Designing a minibinder against integration host factor subunit alpha

The target is bacterial integration host factor subunit alpha: MTKAEIIEGIYEKVGFSKKESAEIVELVFDTVKETLERGEKIKISGFGNFIVREKKARLGRNPQTGEEIEISARRVLTFRPSQVLKAALNAGLEAAGDVAARADD

The starting binder is: SDDEIQQKIVDRLARLFSILVSPIFKKLAKMPGMTKKKLKIVMRIVMEFLAESLTKKGKSLGLSEKHIEELEDKFENMMEAFDKLQ

This is the structural model for those sequences.
């Protein structure tokens, strides 16, 4: 489900305007960012964190007409798993192959 | 070992859902024009988005089908519990 789909769902199902629906979604993403930055980013550093990325306004092209259009500034939510969690999962898979060679107790 | 790692992933994803829902609810509840009925619908949409996003992340981290089902059950239970508290 994309950001645009969430905005559309709020607009259609709740009855806020398109602008109000976008403001609601922005508040949700800002709250996710704030919560993760406040302390859970450190607490779950061995697990992962949500990262909000800002996409700057830029020029693009309408692919059907070739006209230049402005793609407005926007925010994109991204979840990034930690390297520690990925390594732990991979180590578990590797340990299955190394069982006979392990001498530590 | 591998089951323990997958269970840790499930537990952390489930906890992350819970940690995010509460502050989102509190901030949305203060929004102008946000009635109790509207908030309930908005929060359902938001919680479904979070559950979907975290389930997709669990799949990308290599959770088995069994652990994905467990994770989805946890999210469904938490969403139902939230709806009843309204």
């Amino acid at each position: 489900m994309t950001k645009a789909e969430i905005i559309e769902g709020i607009y259609e199902k709740v009855g806020f305007s398109k602008k109000e629906s976008a403001e609601i979604v922005e508040l949700v993403f800002d709250t996710v960012k704030e919560t993760l930055e406040r302390g859970e980013k450190i607490k779950i550093s061995g697990f992962g964190n949500f990262i909000v990325r800002e996409k700057k306004a830029r020029l693009g092209r309408n692919p059907q007409t070739g006209e230049e259009i402005e793609i407005s500034a926007r925010r994109v939510l991204t979840f990034r798993p930690s390297q520690v969690l990925k390594a732990a999962l991979n180590a578990g898979l590797e340990a299955a192959g190394d069982v006979a060679a392990r001498a530590d107790d | 070992s591998d089951d323990e790692i997958q269970q840790k992933i499930v537990d952390r994803l489930a906890r992350l859902f819970s940690i995010l829902v509460s502050p989102i609810f509190k901030k949305l509840a203060k929004m102008p024009g946000m009635t109790k009925k509207k908030l309930k619908i908005v929060m359902r949409i938001v919680m479904e988005f979070l559950a979907e996003s975290l389930t997709k992340k669990g799949k990308s981290l290599g959770l088995s089908e069994k652990h994905i089902e467990e994770l989805e059950d946890k999210f469904e239970n938490m969403m139902e519990a939230f709806d009843k508290l309204q």

Nothing here was measured; every structure and outcome is a computed prediction.

Problem: In round 1, is the predicted effect of I9Y with R15E on affinity enhancing, neutral or detrimental?

Solution: Neutral, so the starting design remains the running best. Both positions lie in the binder's first helix and begin without steady target contacts. Tyr9 reaches target Phe47 in a shifted pose, while Glu15 finds no partner. An extra aromatic contact need not bring a gain.

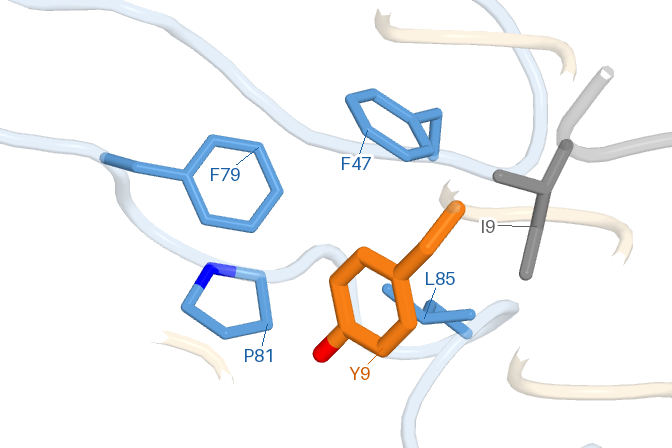
I9Y near target Phe47, Phe79, Pro81 and Leu85, with the old side chain gray, the new one orange and target residues blue. The close-ups each come from a single predicted structure, whose polar contacts are dashed; the description keeps to bonds found in a majority of the models.

Problem: In round 2, is the variant with L13V, R15A and L20K predicted to bind more strongly than the running best, or more weakly?

Solution: More weakly, and it is set aside. Of these first-helix residues, only Leu20 had steady contacts, against target Val32 and Thr35. A charged lysine plausibly suits that largely nonpolar patch poorly, but the variant cannot be placed reliably, so the cause is uncertain.

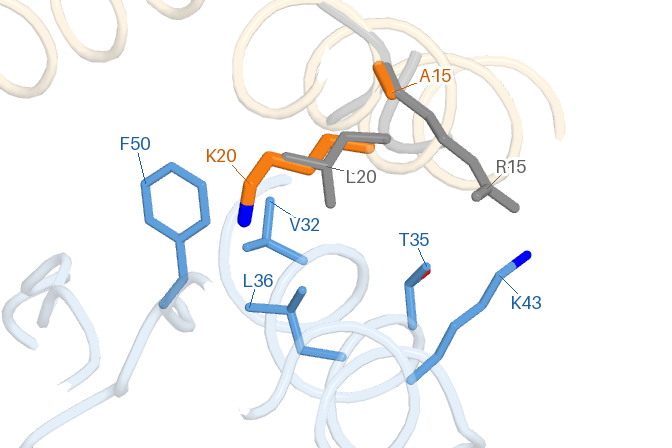
L20K and R15A, laid onto the earlier pose, with target Val32, Thr35, Leu36, Lys43 and Phe50.

Problem: For round 3, say what K38R and K57M do to the modelled interaction.

Solution: They tighten it, and both enter the running best. In the second helix, Arg38 lies against target Val14 and Phe16, as lysine did. Lys57 had no steady partner, whereas Met57 meets target Phe50, Leu77 and Thr78. The pose shifts, bringing binder Leu13 onto target Phe50 and binder Leu61 onto target Phe79. This added nonpolar packing may explain the gain, though neither substitution is tested alone.

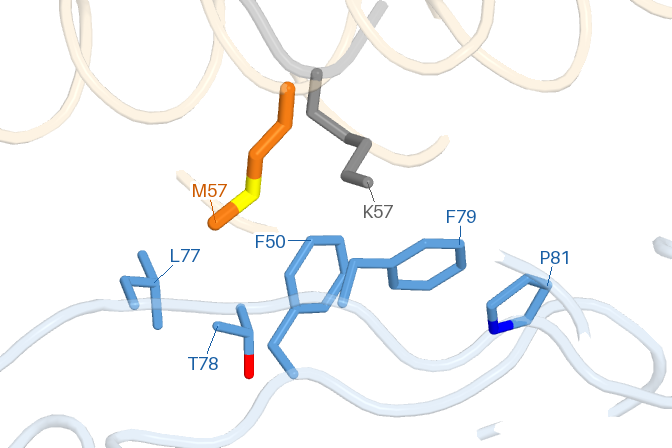
K57M with target Phe50, Leu77, Thr78, Phe79 and Pro81.

Problem: In round 4, do L20Y and E52D make the predicted association less stable?

Solution: Yes, and neither is kept. Tyr20 retains target Val32 but loses Thr35. In the second helix, Glu52 rested against target Met1 and hydrogen-bonded to its backbone; aspartate, one carbon shorter, does neither. Either loss could matter, and new packing elsewhere does not make up the difference.

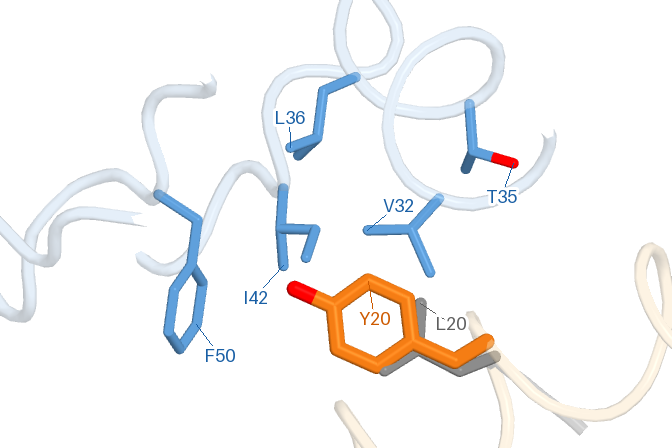
L20Y with target Val32, Thr35, Leu36, Ile42 and Phe50.

Problem: What would you expect D2R, I9Q and L20I to do to binding strength in round 5, if anything?

Solution: Probably weaken it, so the running best stands. In the first helix, Asp2 grazed target Gly92, and Ile9 grazed target Phe47 and Leu89; their replacements hold no steady contact. Ile20 keeps target Val32 but trades Thr35 for Leu36 as the pose moves. These modest changes single out no cause.

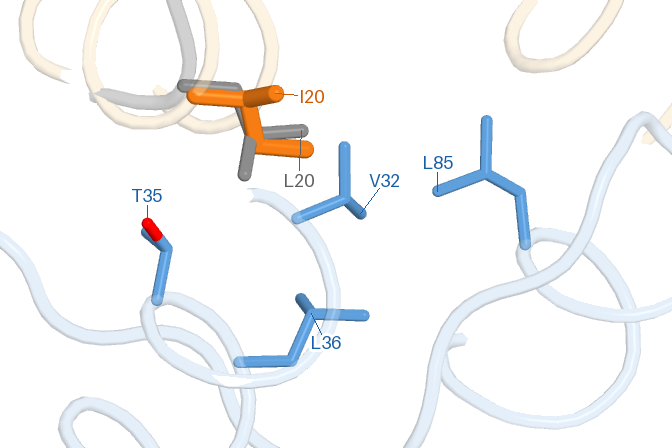
L20I with target Val32, Thr35, Leu36 and Leu85, the old binder laid onto the new pose.

Problem: A quick check on F49Y in round 6: predicted gain, loss or wash?

Solution: A wash, and Phe49 stays. This second-helix ring sits against target Ile6 and Phe29. Tyrosine keeps both and also touches target Met1, so the site appears to accept a hydroxyl without rewarding it.

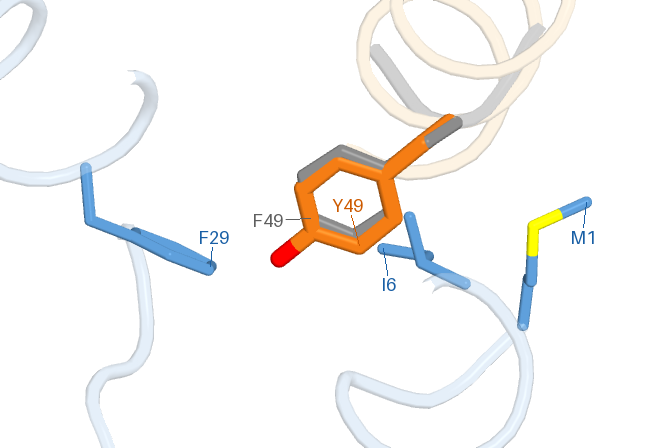
F49Y with target Met1, Ile6 and Phe29.

Problem: Classify the predicted effect of M31F on affinity in round 7: enhancing, neutral or detrimental?

Solution: Enhancing, and Phe31 joins the running best. In the loop between the binder's first two helices, Met31 touched target Ile24 and Leu27. Phenylalanine keeps Ile24 and spreads across target Phe16, Glu20 and Glu23, while binder Leu28 picks up target Leu27. The substitution comes alone, so it earns the credit. A broad, rigid ring probably covers this surface better, including the carbon portions of the glutamates.

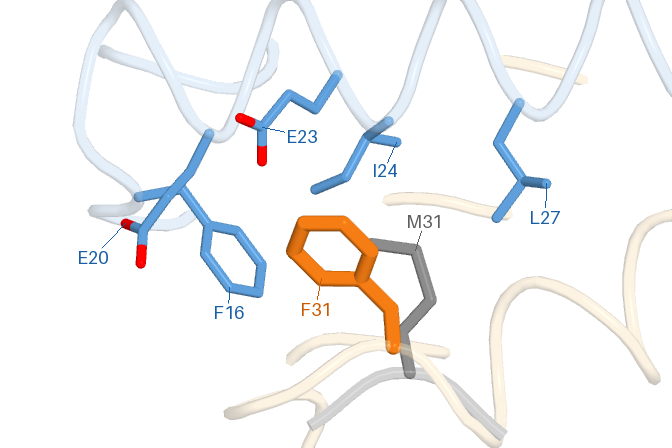
M31F with target Phe16, Glu20, Glu23, Ile24 and Leu27.

Problem: Which better describes round 8's variant, with K8Y, L28F and L61M: a stronger predicted binder than the running best, or a weaker one?

Solution: A weaker one, and it is dropped. In the first helix, Tyr8 loses lysine's contact with target Phe47, while Phe28 adds target Ile24 to leucine's partners, Leu27 and Val28. Met61, in the second helix, keeps target Phe79. However, binder Met34 loses target Ile24 and binder Met57 loses Phe79. The larger ring may displace a neighbour, though its effect is not isolated.

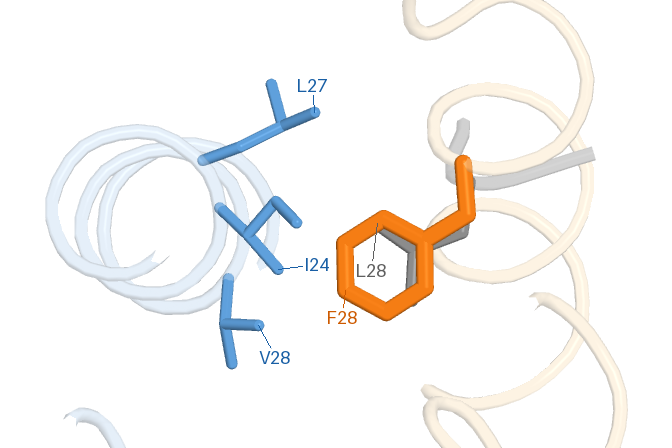
L28F with target Ile24, Leu27 and Val28.

Problem: For round 9, say what I5H, K27R and R38F do to the modelled interaction.

Solution: They loosen it greatly, and none survives. In the first helix, position 5 exchanges a glancing touch on target Leu89 for packing against Ala88. Arg27 preserves lysine's packing and its salt bridge to target Glu34, and adds a hydrogen bond to target Thr31, but it approaches the target's own Arg38, a like charge. Binder Phe38 keeps target Val14 and Phe16 and adds Gly15, yet binder Val42 and Met57 lose contacts in the shifted pose. Repulsion and disturbed packing are both plausible causes.

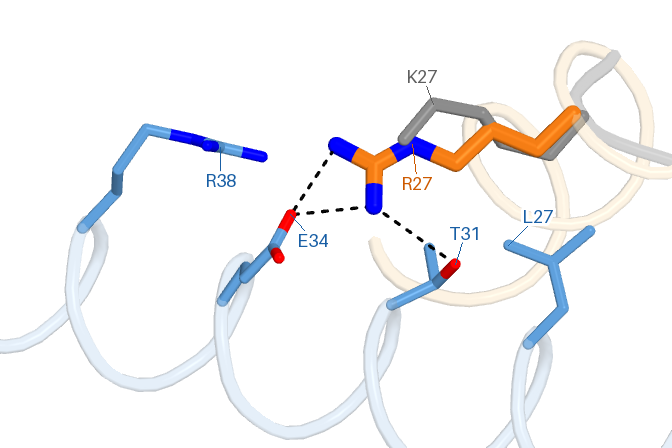
K27R with target Leu27, Thr31, Glu34 and Arg38.

Problem: In round 10, do P23N, L61E and L85N make the predicted association less stable?

Solution: No, it becomes more stable, and all three are carried forward. Pro23, in the first helix, only brushed target Thr31 and Thr35; Asn23 hydrogen-bonds to Thr35, and removing proline may also steady the helix. Glu61 gives up target Phe79, and position 85, in the third helix, has no steady contact before or after. As the pose shifts, binder Leu28 gains target Ile24 and binder Met57 leaves target Phe50 and Leu77. The hydrogen bond is an appealing explanation, but the credit belongs to the group.

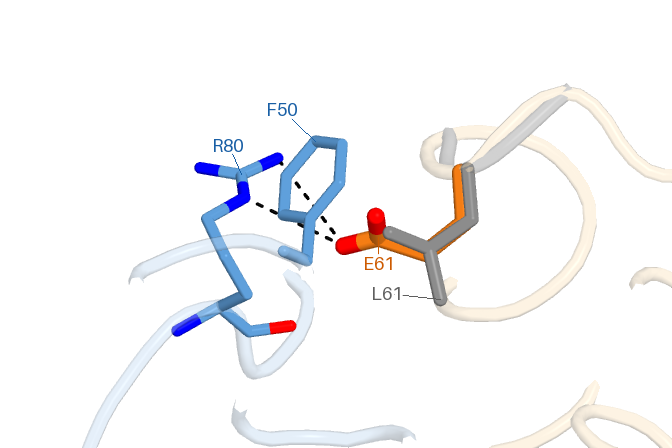
L61E with target Phe50 and Arg80, the old binder laid onto the new pose.

Problem: How would you expect L28G, M57L and S60V to affect binding strength in round 11?

Solution: They probably weaken it, and are discarded. Leu28 covered target Ile24, Leu27 and Val28, whereas glycine merely grazes Leu27. Position 57 moves from target Phe47 to Val84, and position 60, also in the second helix, remains without a steady partner. Removing a well-packed side chain is the likeliest cost, especially as glycine also tends to destabilize helices.

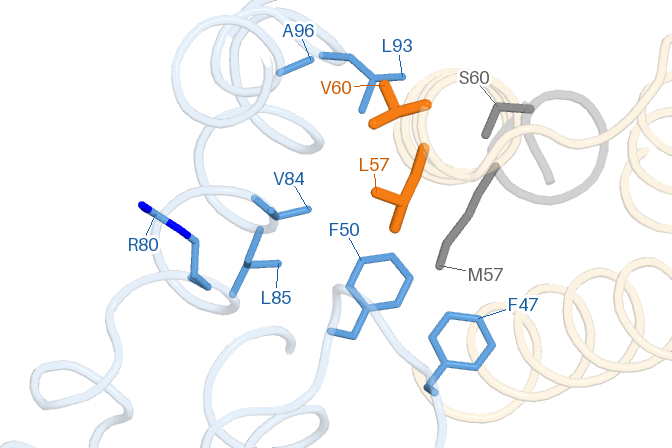
M57L and S60V with target Phe47, Phe50, Arg80, Val84 and Leu85.

Problem: Is R38I, in round 12, a predicted gain, loss or wash?

Solution: A large loss, so the binder keeps Arg38. Isoleucine still touches target Val14 and Phe16 but cannot make arginine's hydrogen bond to the backbone of target Gly15. The pose shifts, and binder Leu28, Phe31 and Val42 lose target Ile24, Glu20 and Val14, respectively. Nonpolar neighbours evidently do not guarantee that a short, branched hydrophobic residue will suit.

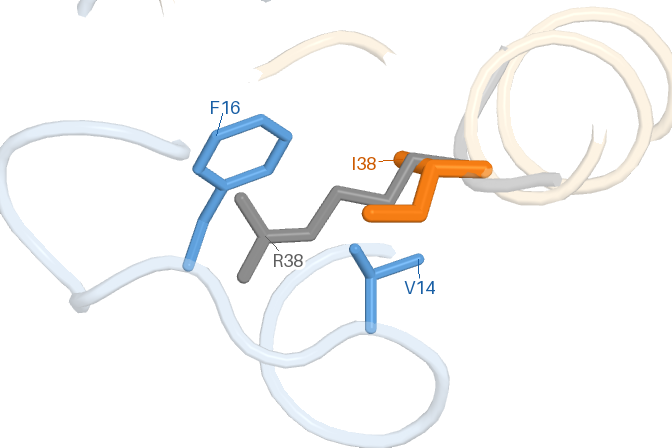
R38I with target Val14 and Phe16, the old binder laid onto the new pose.

Problem: In round 13, is R38K predicted to be enhancing, neutral or detrimental for affinity?

Solution: Neutral, and the running best is unchanged. Lysine keeps target Val14 and Phe16 and, like isoleucine, lacks the bond to Gly15. Losing that bond therefore seems insufficient to explain round 12. The position more likely favors a long, flexible side chain with a positive tip.

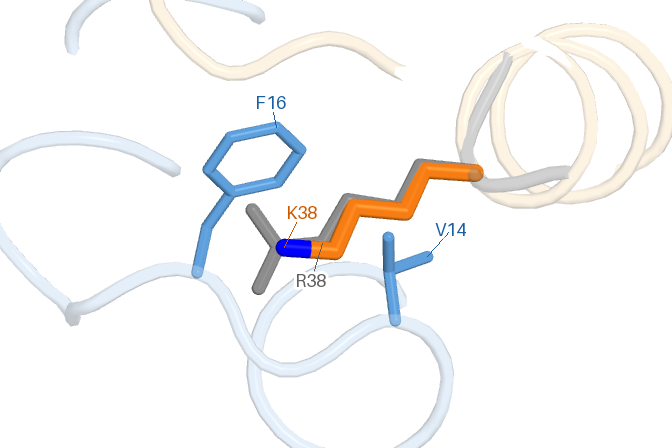
R38K with target Val14 and Phe16, the old binder laid onto the new pose.

Problem: In round 14, do F31Q, V42L and L54F give a stronger or a weaker predicted binder than the running best?

Solution: A much weaker one, which is set aside. Gln31 touches only target Leu27, abandoning the surface that the ring covered. In the second helix, Leu42 keeps target Ile10 but swaps Val14 for Ile24, and position 54 still has no steady contact. Binder Leu28 and Met34 also lose packing. Given round 7, losing Phe31 is the leading suspect, though the other substitutions may contribute.

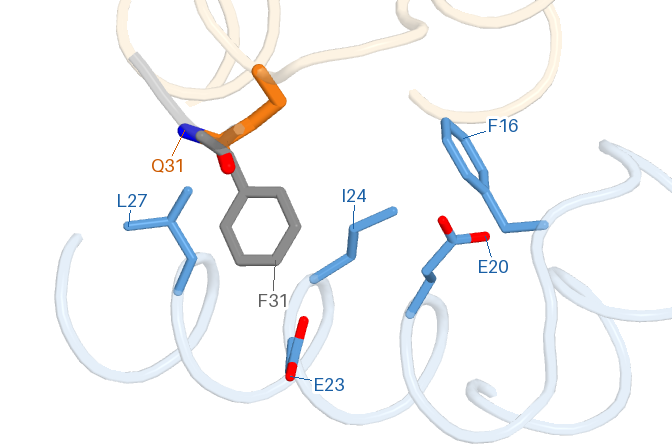
F31Q with target Phe16, Glu20, Glu23, Ile24 and Leu27.

Problem: For round 15, say what V46F does to the modelled interaction.

Solution: Nothing notable; the interaction holds and Val46 stays. In the second helix, valine touched only target Val28, while phenylalanine also reaches Ile6, Ile10, Ile24 and Val25. Meanwhile binder Leu28 loses target Ile24 and Leu27, and binder Val42 loses target Ile10. The ring seems largely to take over surface that its neighbours already covered.

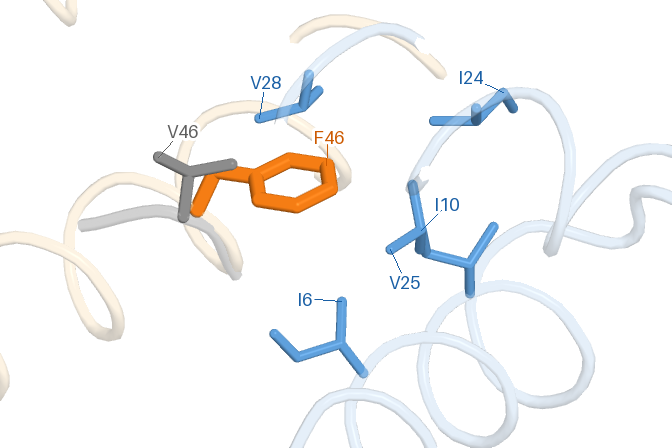
V46F with target Ile6, Ile10, Ile24, Val25 and Val28.

Problem: In round 16, do L28R and V46I make the predicted association less stable?

Solution: Yes, much less, and both are rejected. Ile46 keeps target Val28, but Arg28 holds none of leucine's contacts. The pose moves, pulling binder Phe31 off target Phe16 and Glu20, and binder Met34 off target Ile24. Placing a charge against a hydrophobic patch is the probable cause, although the pair is not separated.

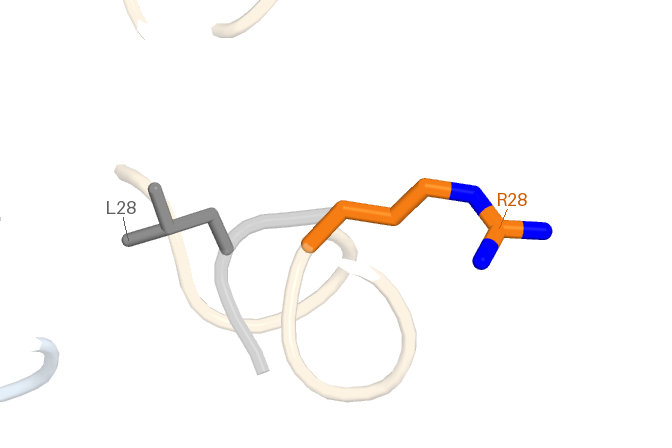
L28R, the old binder laid onto the new pose, with no target residue near enough to draw.

Problem: What would you expect F49M to do to binding strength in round 17, if anything?

Solution: Probably nothing, and Phe49 is retained. Methionine keeps target Ile6 and Phe29 while losing Met1, with some contacts exchanged elsewhere as the pose shifts. Together with round 6, this suggests that the site needs nonpolar bulk, but not necessarily a ring.

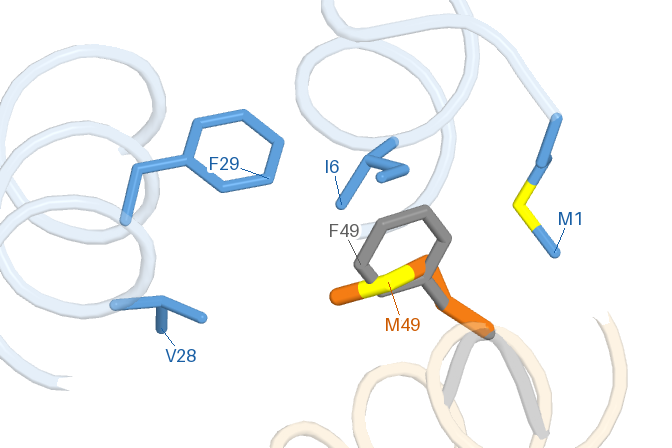
F49M with target Met1, Ile6, Val28 and Phe29, the old binder laid onto the new pose.

The overall best comes from round 10 and carries P23N, M31F, K38R, K57M, L61E and L85N. It is predicted to bind far better than the starting design, with a confidently modelled interface: SDDEIQQKIVDRLARLFSILVSNIFKKLAKFPGMTKKRLKIVMRIVMEFLAESLTKMGKSEGLSEKHIEELEDKFENMMEAFDKNQ

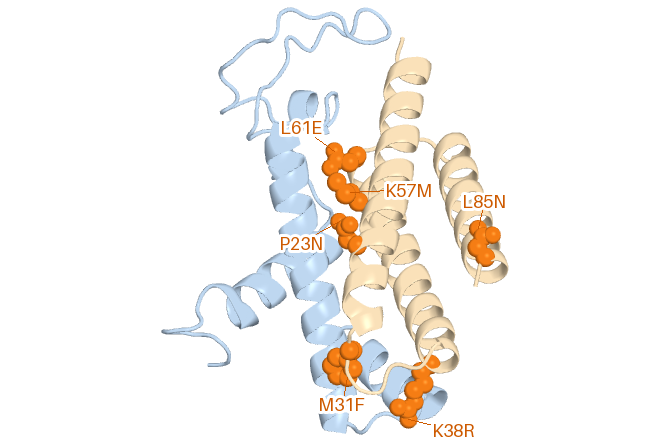
The final complex, with the target pale blue, the binder pale orange and side chains that differ from the start as orange spheres.

What, then, does this target want? The predictions favor a continuous nonpolar face from the binder's first two helices and their connecting loop. Phe31 has the clearest support, covering target Phe16 and Ile24 alongside binder Met34. Binder Leu28 packs against target Ile24, Leu27 and Val28, and binder Leu20 against target Val32 and Thr35; every variant replacing either leucine fares worse, though always with other substitutions present. Binder Ile41, Val42 and Ile45 cover target Ile10 and Val14, and binder Arg12, Leu13 and Met57 meet target Phe47. Binder position 46 accepts valine or phenylalanine, and position 49 phenylalanine, tyrosine or methionine.

Around that face, the predictions favor arginine or lysine at binder position 38. The best design also pairs binder Asn23 with target Thr35, binder Lys27 with target Glu34, and binder Glu52 with the backbone of target Met1, although none of these is tested alone. The predictions argue against isoleucine at binder position 38 and, less directly, against charge at 20 or 28, glycine at 28 and glutamine at 31. Extra bulk appears to offer little when it only takes over a neighbour's contacts.